An arginine stands out on the helical binding face of this target, a DUF6074 family protein from Methylobacteriaceae: the starting antibody Fv meets it with both a salt bridge and a backbone hydrogen bond. Every structure and binding outcome here is computed, not measured.

Target sequence: MAAILAFPLARRRGLIRKQGARLAEMPPREAEKHLAYLLRQQGEAMGRRGLDPAEIERQVAALETAVRCEIVRNLASYGGAA

Starting heavy and light chains: VH: DVQLQESGPSLVKPSQTLSLTCSVTGDSVTDGSWSWIRKFPGNRLEYMGYVPIYGLTLYNPSLKSRISITRDTSKNQYYLDLNSVTTEDTATYYCANSYVAYWGQGTLVTVSA VL: DIVLTQSPATLSVTPGNSVSLSCRASQSVSPLLHWYQQKSHESPRLLIKFVSLRESGIPSRFSGSGSGTDFTLSINSVETEDFGMYFCQQQSTPQPTFGGGTKLEIK

Numbering runs sequentially along each chain. The arginine is target R40, and its partners are heavy D31 and the backbone of heavy T30. Each variant is built on and compared with the current lead, initially the starting design.

## Variant 1: heavy I53E

Would swapping in heavy I53E be an upgrade for predicted binding?

Result: No, a large downgrade. Heavy I53, in CDR-H2, rests against target A36 and L39. With glutamate, the complex cannot be modelled reliably. A charge probably suits this nonpolar patch poorly, since it must shed water to fit.

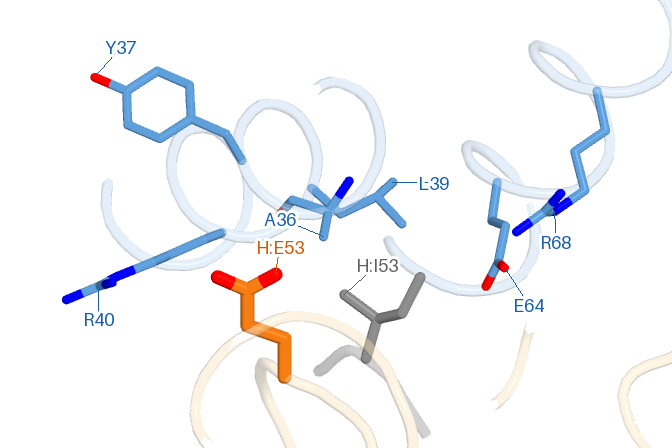
Heavy I53E near target A36, L39 and R40, with the old side chain gray, the new one orange and target residues blue. In every panel, a dashed line is a polar contact in that particular model; the text goes by what most predictions agree on, which may be fewer bonds.

## Variant 2: light L32Y

Is light L32Y likely to gain or lose affinity for the target?

Result: It is predicted to lose a great deal. Light L32, in CDR-L1, lies against target T65. The tyrosine variant has no dependable placement, so crowding by its larger ring is only a possibility.

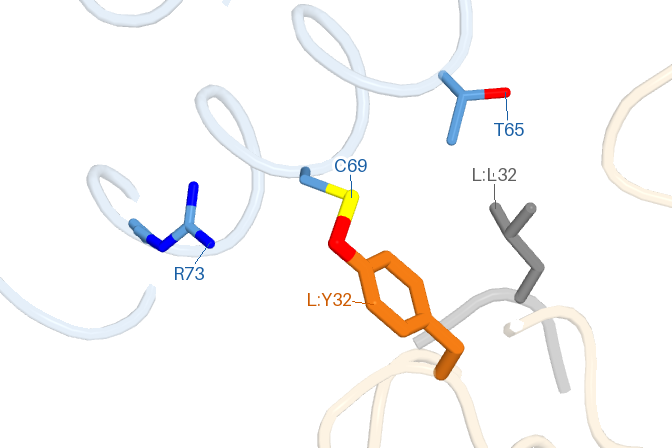
Light L32Y near target T65, C69 and R73.

## Variant 3: heavy Y99D

Does heavy Y99D make the modelled association less stable?

Result: Yes, much less. Heavy Y99, in CDR-H3, leans on target R68. Aspartate could in principle pair with arginine, but no trustworthy binding geometry emerges. Losing the broad ring may matter more than offering an opposite charge.

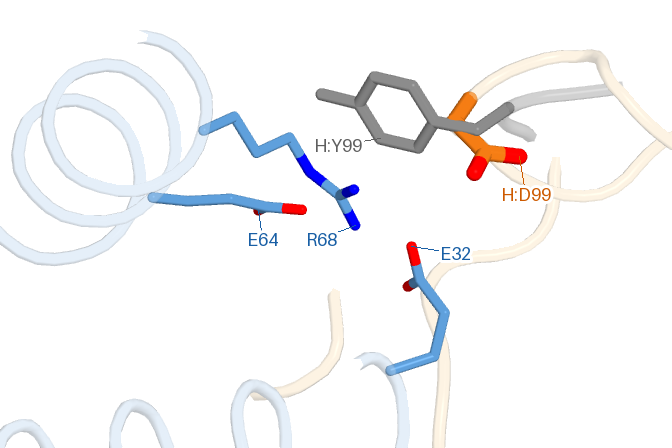
Heavy Y99D near target E32, E64 and R68.

## Variant 4: heavy L58V

Is heavy L58V expected to increase affinity?

Result: Yes, an increase is expected. Neither leucine nor valine at this CDR-H2 position touches the target consistently, so contacts do not explain the gain. Heavy L58V joins the current lead.

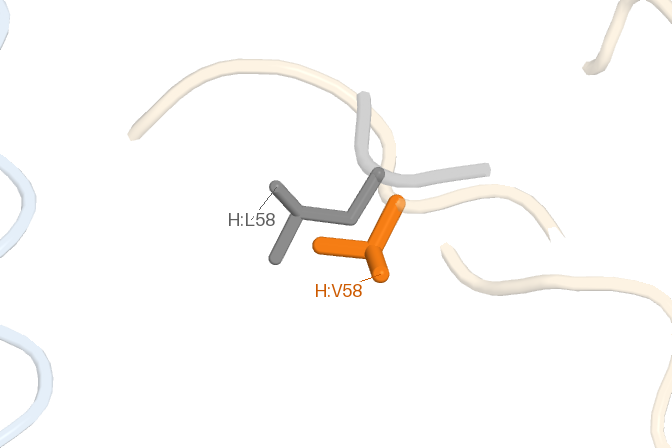
Heavy L58V, with no target residue close enough to be drawn.

## Variant 5: heavy Y54L

Which direction does predicted binding move with heavy Y54L?

Result: It stays about flat. Heavy Y54, in CDR-H2, hydrogen-bonds to the backbone of target G43 and nestles against G43, I56 and V60. Leucine gives up the hydrogen bond and touches target R40, E57 and V60, while heavy I53 also reaches R40. The new packing may offset the loss. The current lead keeps tyrosine.

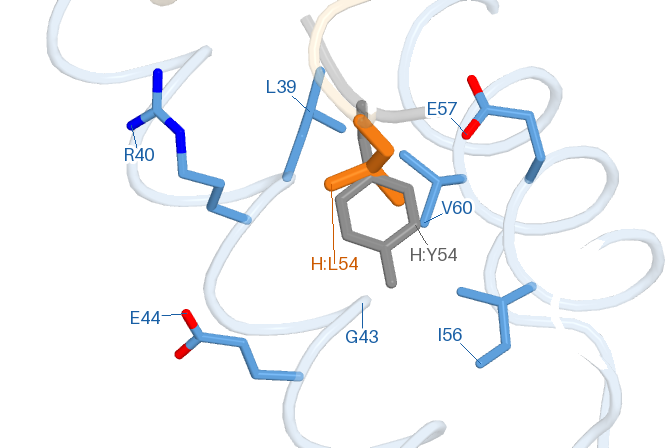
Heavy Y54L near target R40, G43, I56, E57 and V60.

## Variant 6: heavy I53Q

Suppose heavy I53Q is swapped in. Is that an upgrade for predicted binding?

Result: No, a steep downgrade. The isoleucine contact with target A36 and L39 again gives way to an unreliable model. Glutamine is neutral, so charge alone cannot explain both results here. The patch appears to prefer a nonpolar partner.

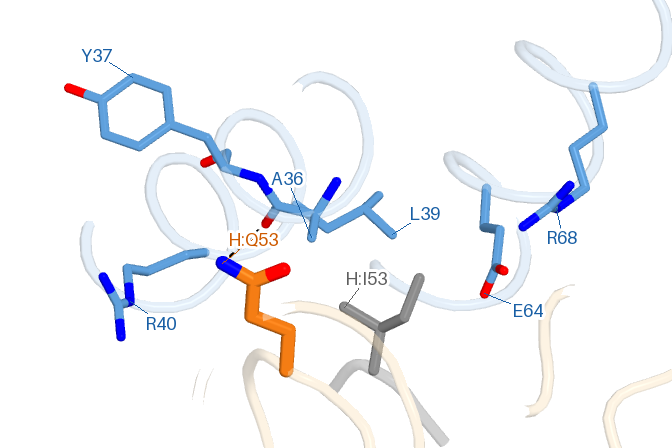
Heavy I53Q near target A36, L39 and R40.

## Variant 7: heavy L56G and T57A

Is a variant with heavy L56G and T57A likely to gain or lose affinity?

Result: It is predicted to gain. Heavy L56 presses against target E57 and hydrogen-bonds to it through the backbone. Glycine drops the packing but keeps the bond, which needs no side chain. Heavy position 57 makes no lasting contact before or after. The trimmed CDR-H2 may settle more easily beside the glutamate, but neither substitution can be credited alone. Both join the current lead.

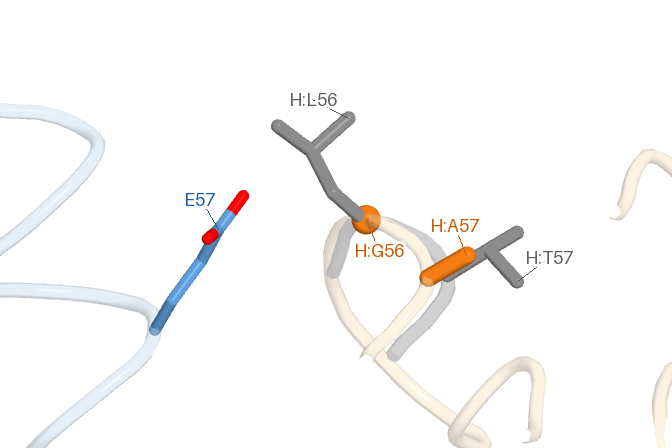
Heavy L56G and T57A near target E57.

## Variant 8: heavy Y99Q

Does heavy Y99Q make the modelled association less stable?

Result: Yes, it becomes less stable. Glutamine still touches target R68, but heavy V100 loses target E32, heavy D31 loses K33 and light L32 loses T65. New salt bridges from heavy D1 to target R29 and heavy D27 to K33 do not compensate. A ring probably supports this region better than a slender polar chain.

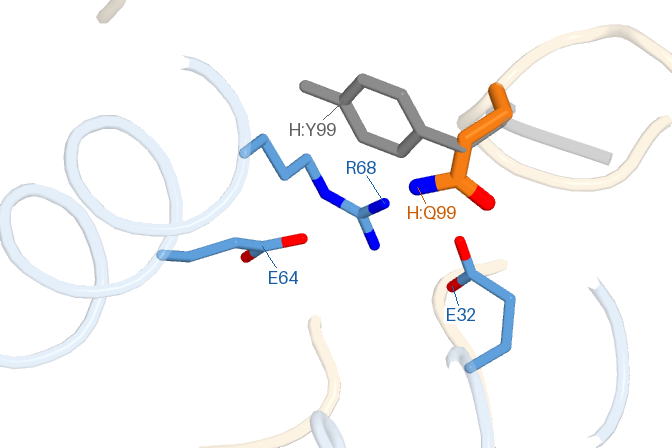
Heavy Y99Q near target E32, E64 and R68.

## Variant 9: heavy Y54V

Is heavy Y54V expected to increase affinity?

Result: No, a decrease is expected. Valine touches target L39, R40 and V60 but loses tyrosine's hold on G43 and I56. Light L32 also leaves target T65, and light F50 leaves R68, despite some new contacts elsewhere. Leucine lacked the G43 hydrogen bond without a penalty, so valine's shorter reach or branched shape is the likelier cause.

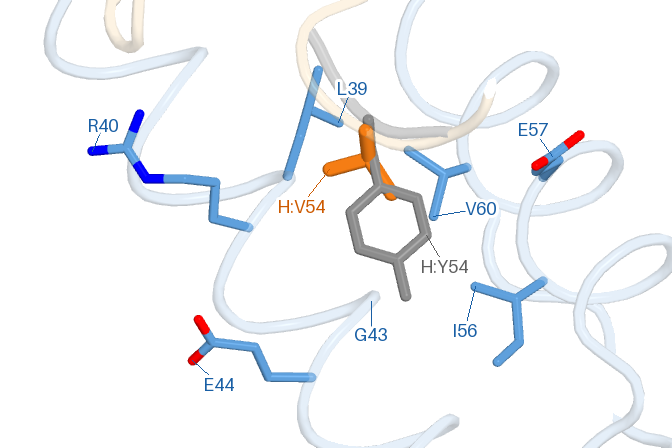
Heavy Y54V near target L39, R40, G43, I56 and V60.

## Variant 10: heavy G55A

Which direction does predicted binding move with heavy G55A?

Result: Sharply downward. Heavy G55 only grazes target E57, whereas alanine sits against it, so the added contact is no guide to the outcome. Glycine permits backbone angles that other residues resist, and CDR-H2 may need that freedom here.

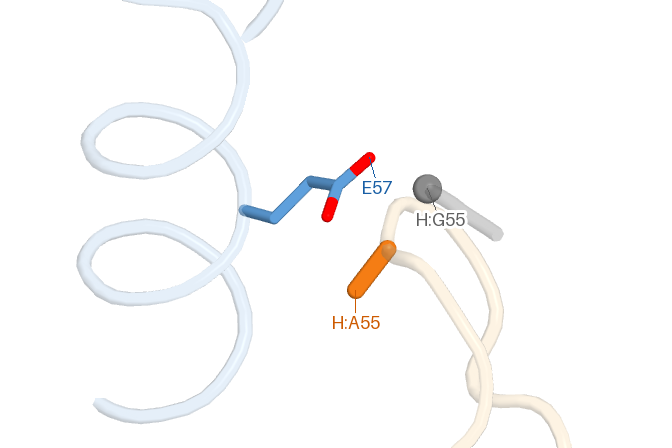
Heavy G55A near target E57.

## Variant 11: heavy D31R

Would swapping in heavy D31R be an upgrade for predicted binding?

Result: No, a major downgrade. Heavy D31, in CDR-H1, forms a salt bridge with target R40 and lies against K33. With arginine, the binder's position becomes uncertain. Reversing the charge probably turns attraction into repulsion between these basic neighbours.

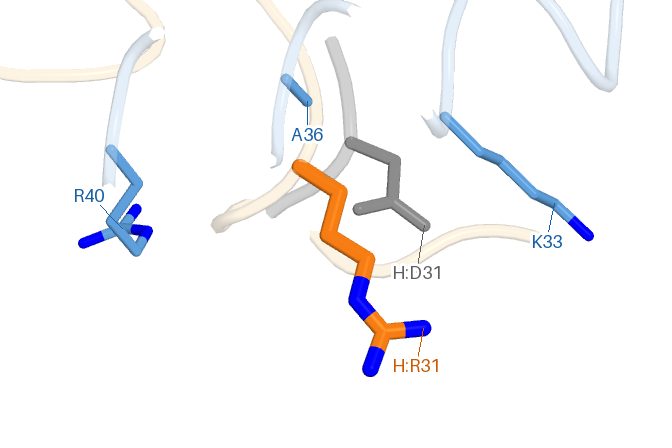
Heavy D31R near target K33, A36 and R40.

## Variant 12: heavy Y99W

Is heavy Y99W likely to gain or lose affinity?

Result: It is predicted to gain. Tryptophan keeps tyrosine's contact with target R68, extends to E64 and hydrogen-bonds to it. Indole offers both a broad face for arginine and an NH donor for glutamate, which plausibly explains the gain. Elsewhere, light L32 reaches target C69, heavy D27 pairs with K33, and heavy D31 shifts its packing from K33 to A36. Heavy Y99W joins the current lead.

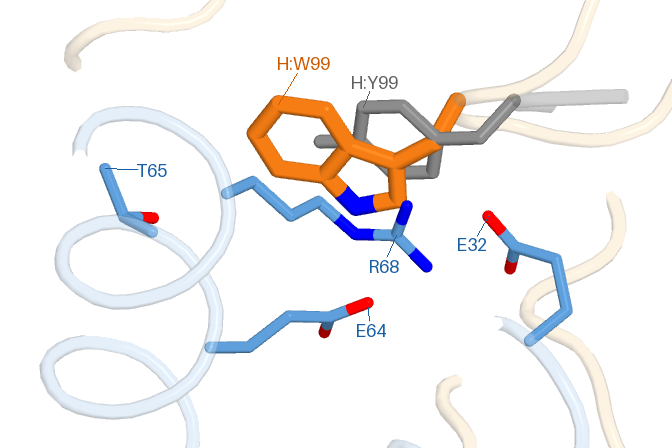
Heavy Y99W near target E64, T65 and R68.

## Variant 13: heavy Y102T and light L53N

Do heavy Y102T and light L53N together make the modelled association less stable?

Result: Yes, stability falls. Heavy Y102, in CDR-H3, brushes target R29, while threonine makes no regular contact. Light position 53, in CDR-L2, still touches target V72, though polar asparagine may suit valine less well than leucine does. Light L32 also loses target C69. Either substitution, or both, could be responsible.

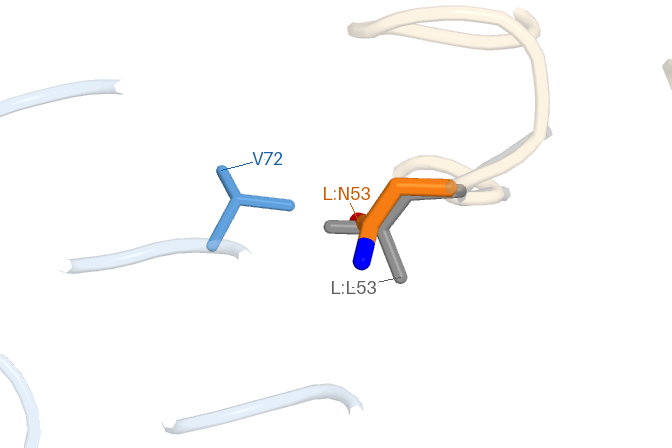
Light L53N near target V72.

## Variant 14: light L32M

Is light L32M expected to increase affinity?

Result: No, a decrease is expected. Leucine spans target T65 and C69, while methionine keeps only T65. Light F50 loses target R68 and C69, and heavy D31 loses A36, although light L53 gains L75. Given the tyrosine result as well, leucine's compact, branched shape seems to matter here.

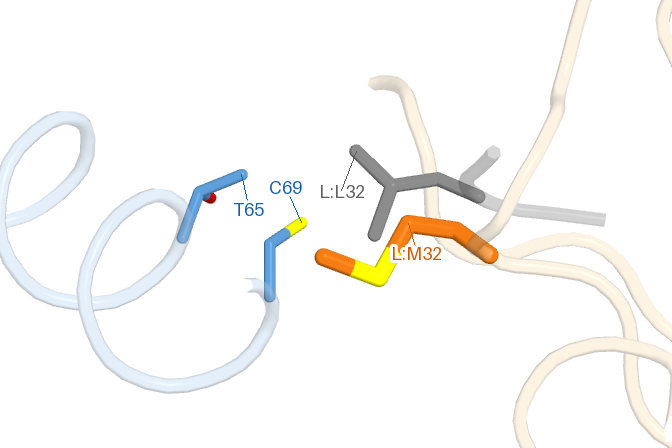
Light L32M near target T65 and C69.

## Variant 15: heavy D31V and light L32F

Which direction does predicted binding move with heavy D31V and light L32F?

Result: Far downward. Valine forfeits the salt bridge to target R40 and touches K33 in place of A36. Phenylalanine retains leucine's contacts with target T65 and C69, but heavy W99 loses its packing against E64 and light F50 loses R68. The missing charge pair and the bulkier ring are both plausible causes, and this variant cannot separate them.

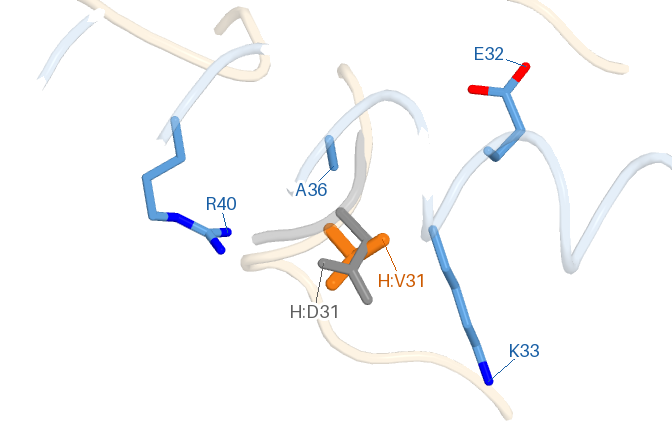
Heavy D31V near target K33, A36 and R40.

## Variant 16: light L53M

Suppose light L53M is swapped in. Is that an upgrade for predicted binding?

Result: No, more of a wash. Methionine keeps leucine's contact with target V72 and extends to L75. This nonpolar stretch appears to accept either side chain, with no clear benefit from the extra reach. The current lead keeps leucine.

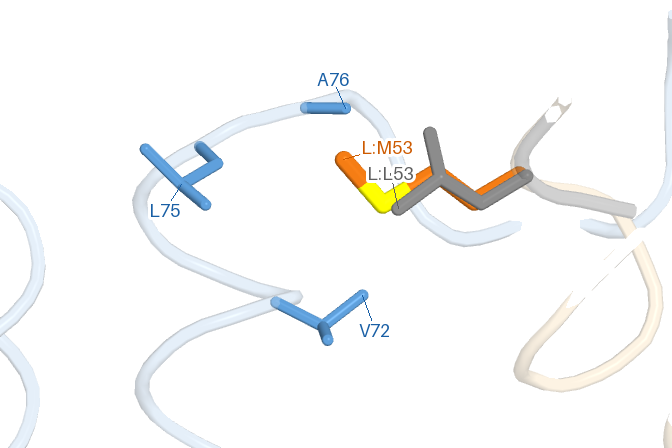
Light L53M near target V72, L75 and A76.

## What this target wants

The best design overall carries heavy L56G, T57A, L58V and Y99W. Its predicted binding is far better than that of the start, and its interface is modelled with confidence.

Final heavy and light chains: VH: DVQLQESGPSLVKPSQTLSLTCSVTGDSVTDGSWSWIRKFPGNRLEYMGYVPIYGGAVYNPSLKSRISITRDTSKNQYYLDLNSVTTEDTATYYCANSWVAYWGQGTLVTVSA VL: DIVLTQSPATLSVTPGNSVSLSCRASQSVSPLLHWYQQKSHESPRLLIKFVSLRESGIPSRFSGSGSGTDFTLSINSVETEDFGMYFCQQQSTPQPTFGGGTKLEIK

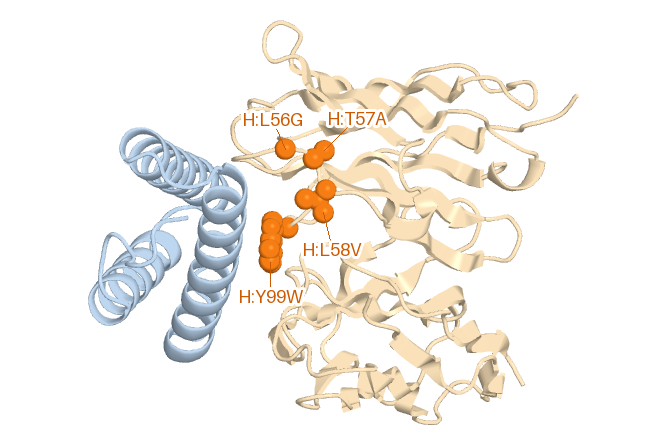
The whole final complex, with the target pale blue, the binder pale orange and side chains that differ from the start as orange spheres.

On the heavy chain, the predictions favor acidic D31 facing target R40, nonpolar I53 against A36 and L39, and a large aromatic at 99 against R68, best of all tryptophan, which also bonds to E64. Heavy 54 takes tyrosine or leucine beside target V60. The rest of that loop does best with G55 retained, G56 and A57 together, and V58, with the backbone at 56 bonding to target E57. Heavy D1 and D27 add salt bridges to target R29 and K33, though neither position was varied.

On the light chain, the predictions favor nonpolar cover for the helix from target T65 to V72: leucine at 32, leucine or methionine at 53, and the unvaried P31 and F50 alongside.

They argue against a positive charge at heavy 31, polar residues at heavy 53, valine at heavy 54, even a methyl group at heavy 55, aspartate or glutamine at heavy 99, and tyrosine or methionine at light 32.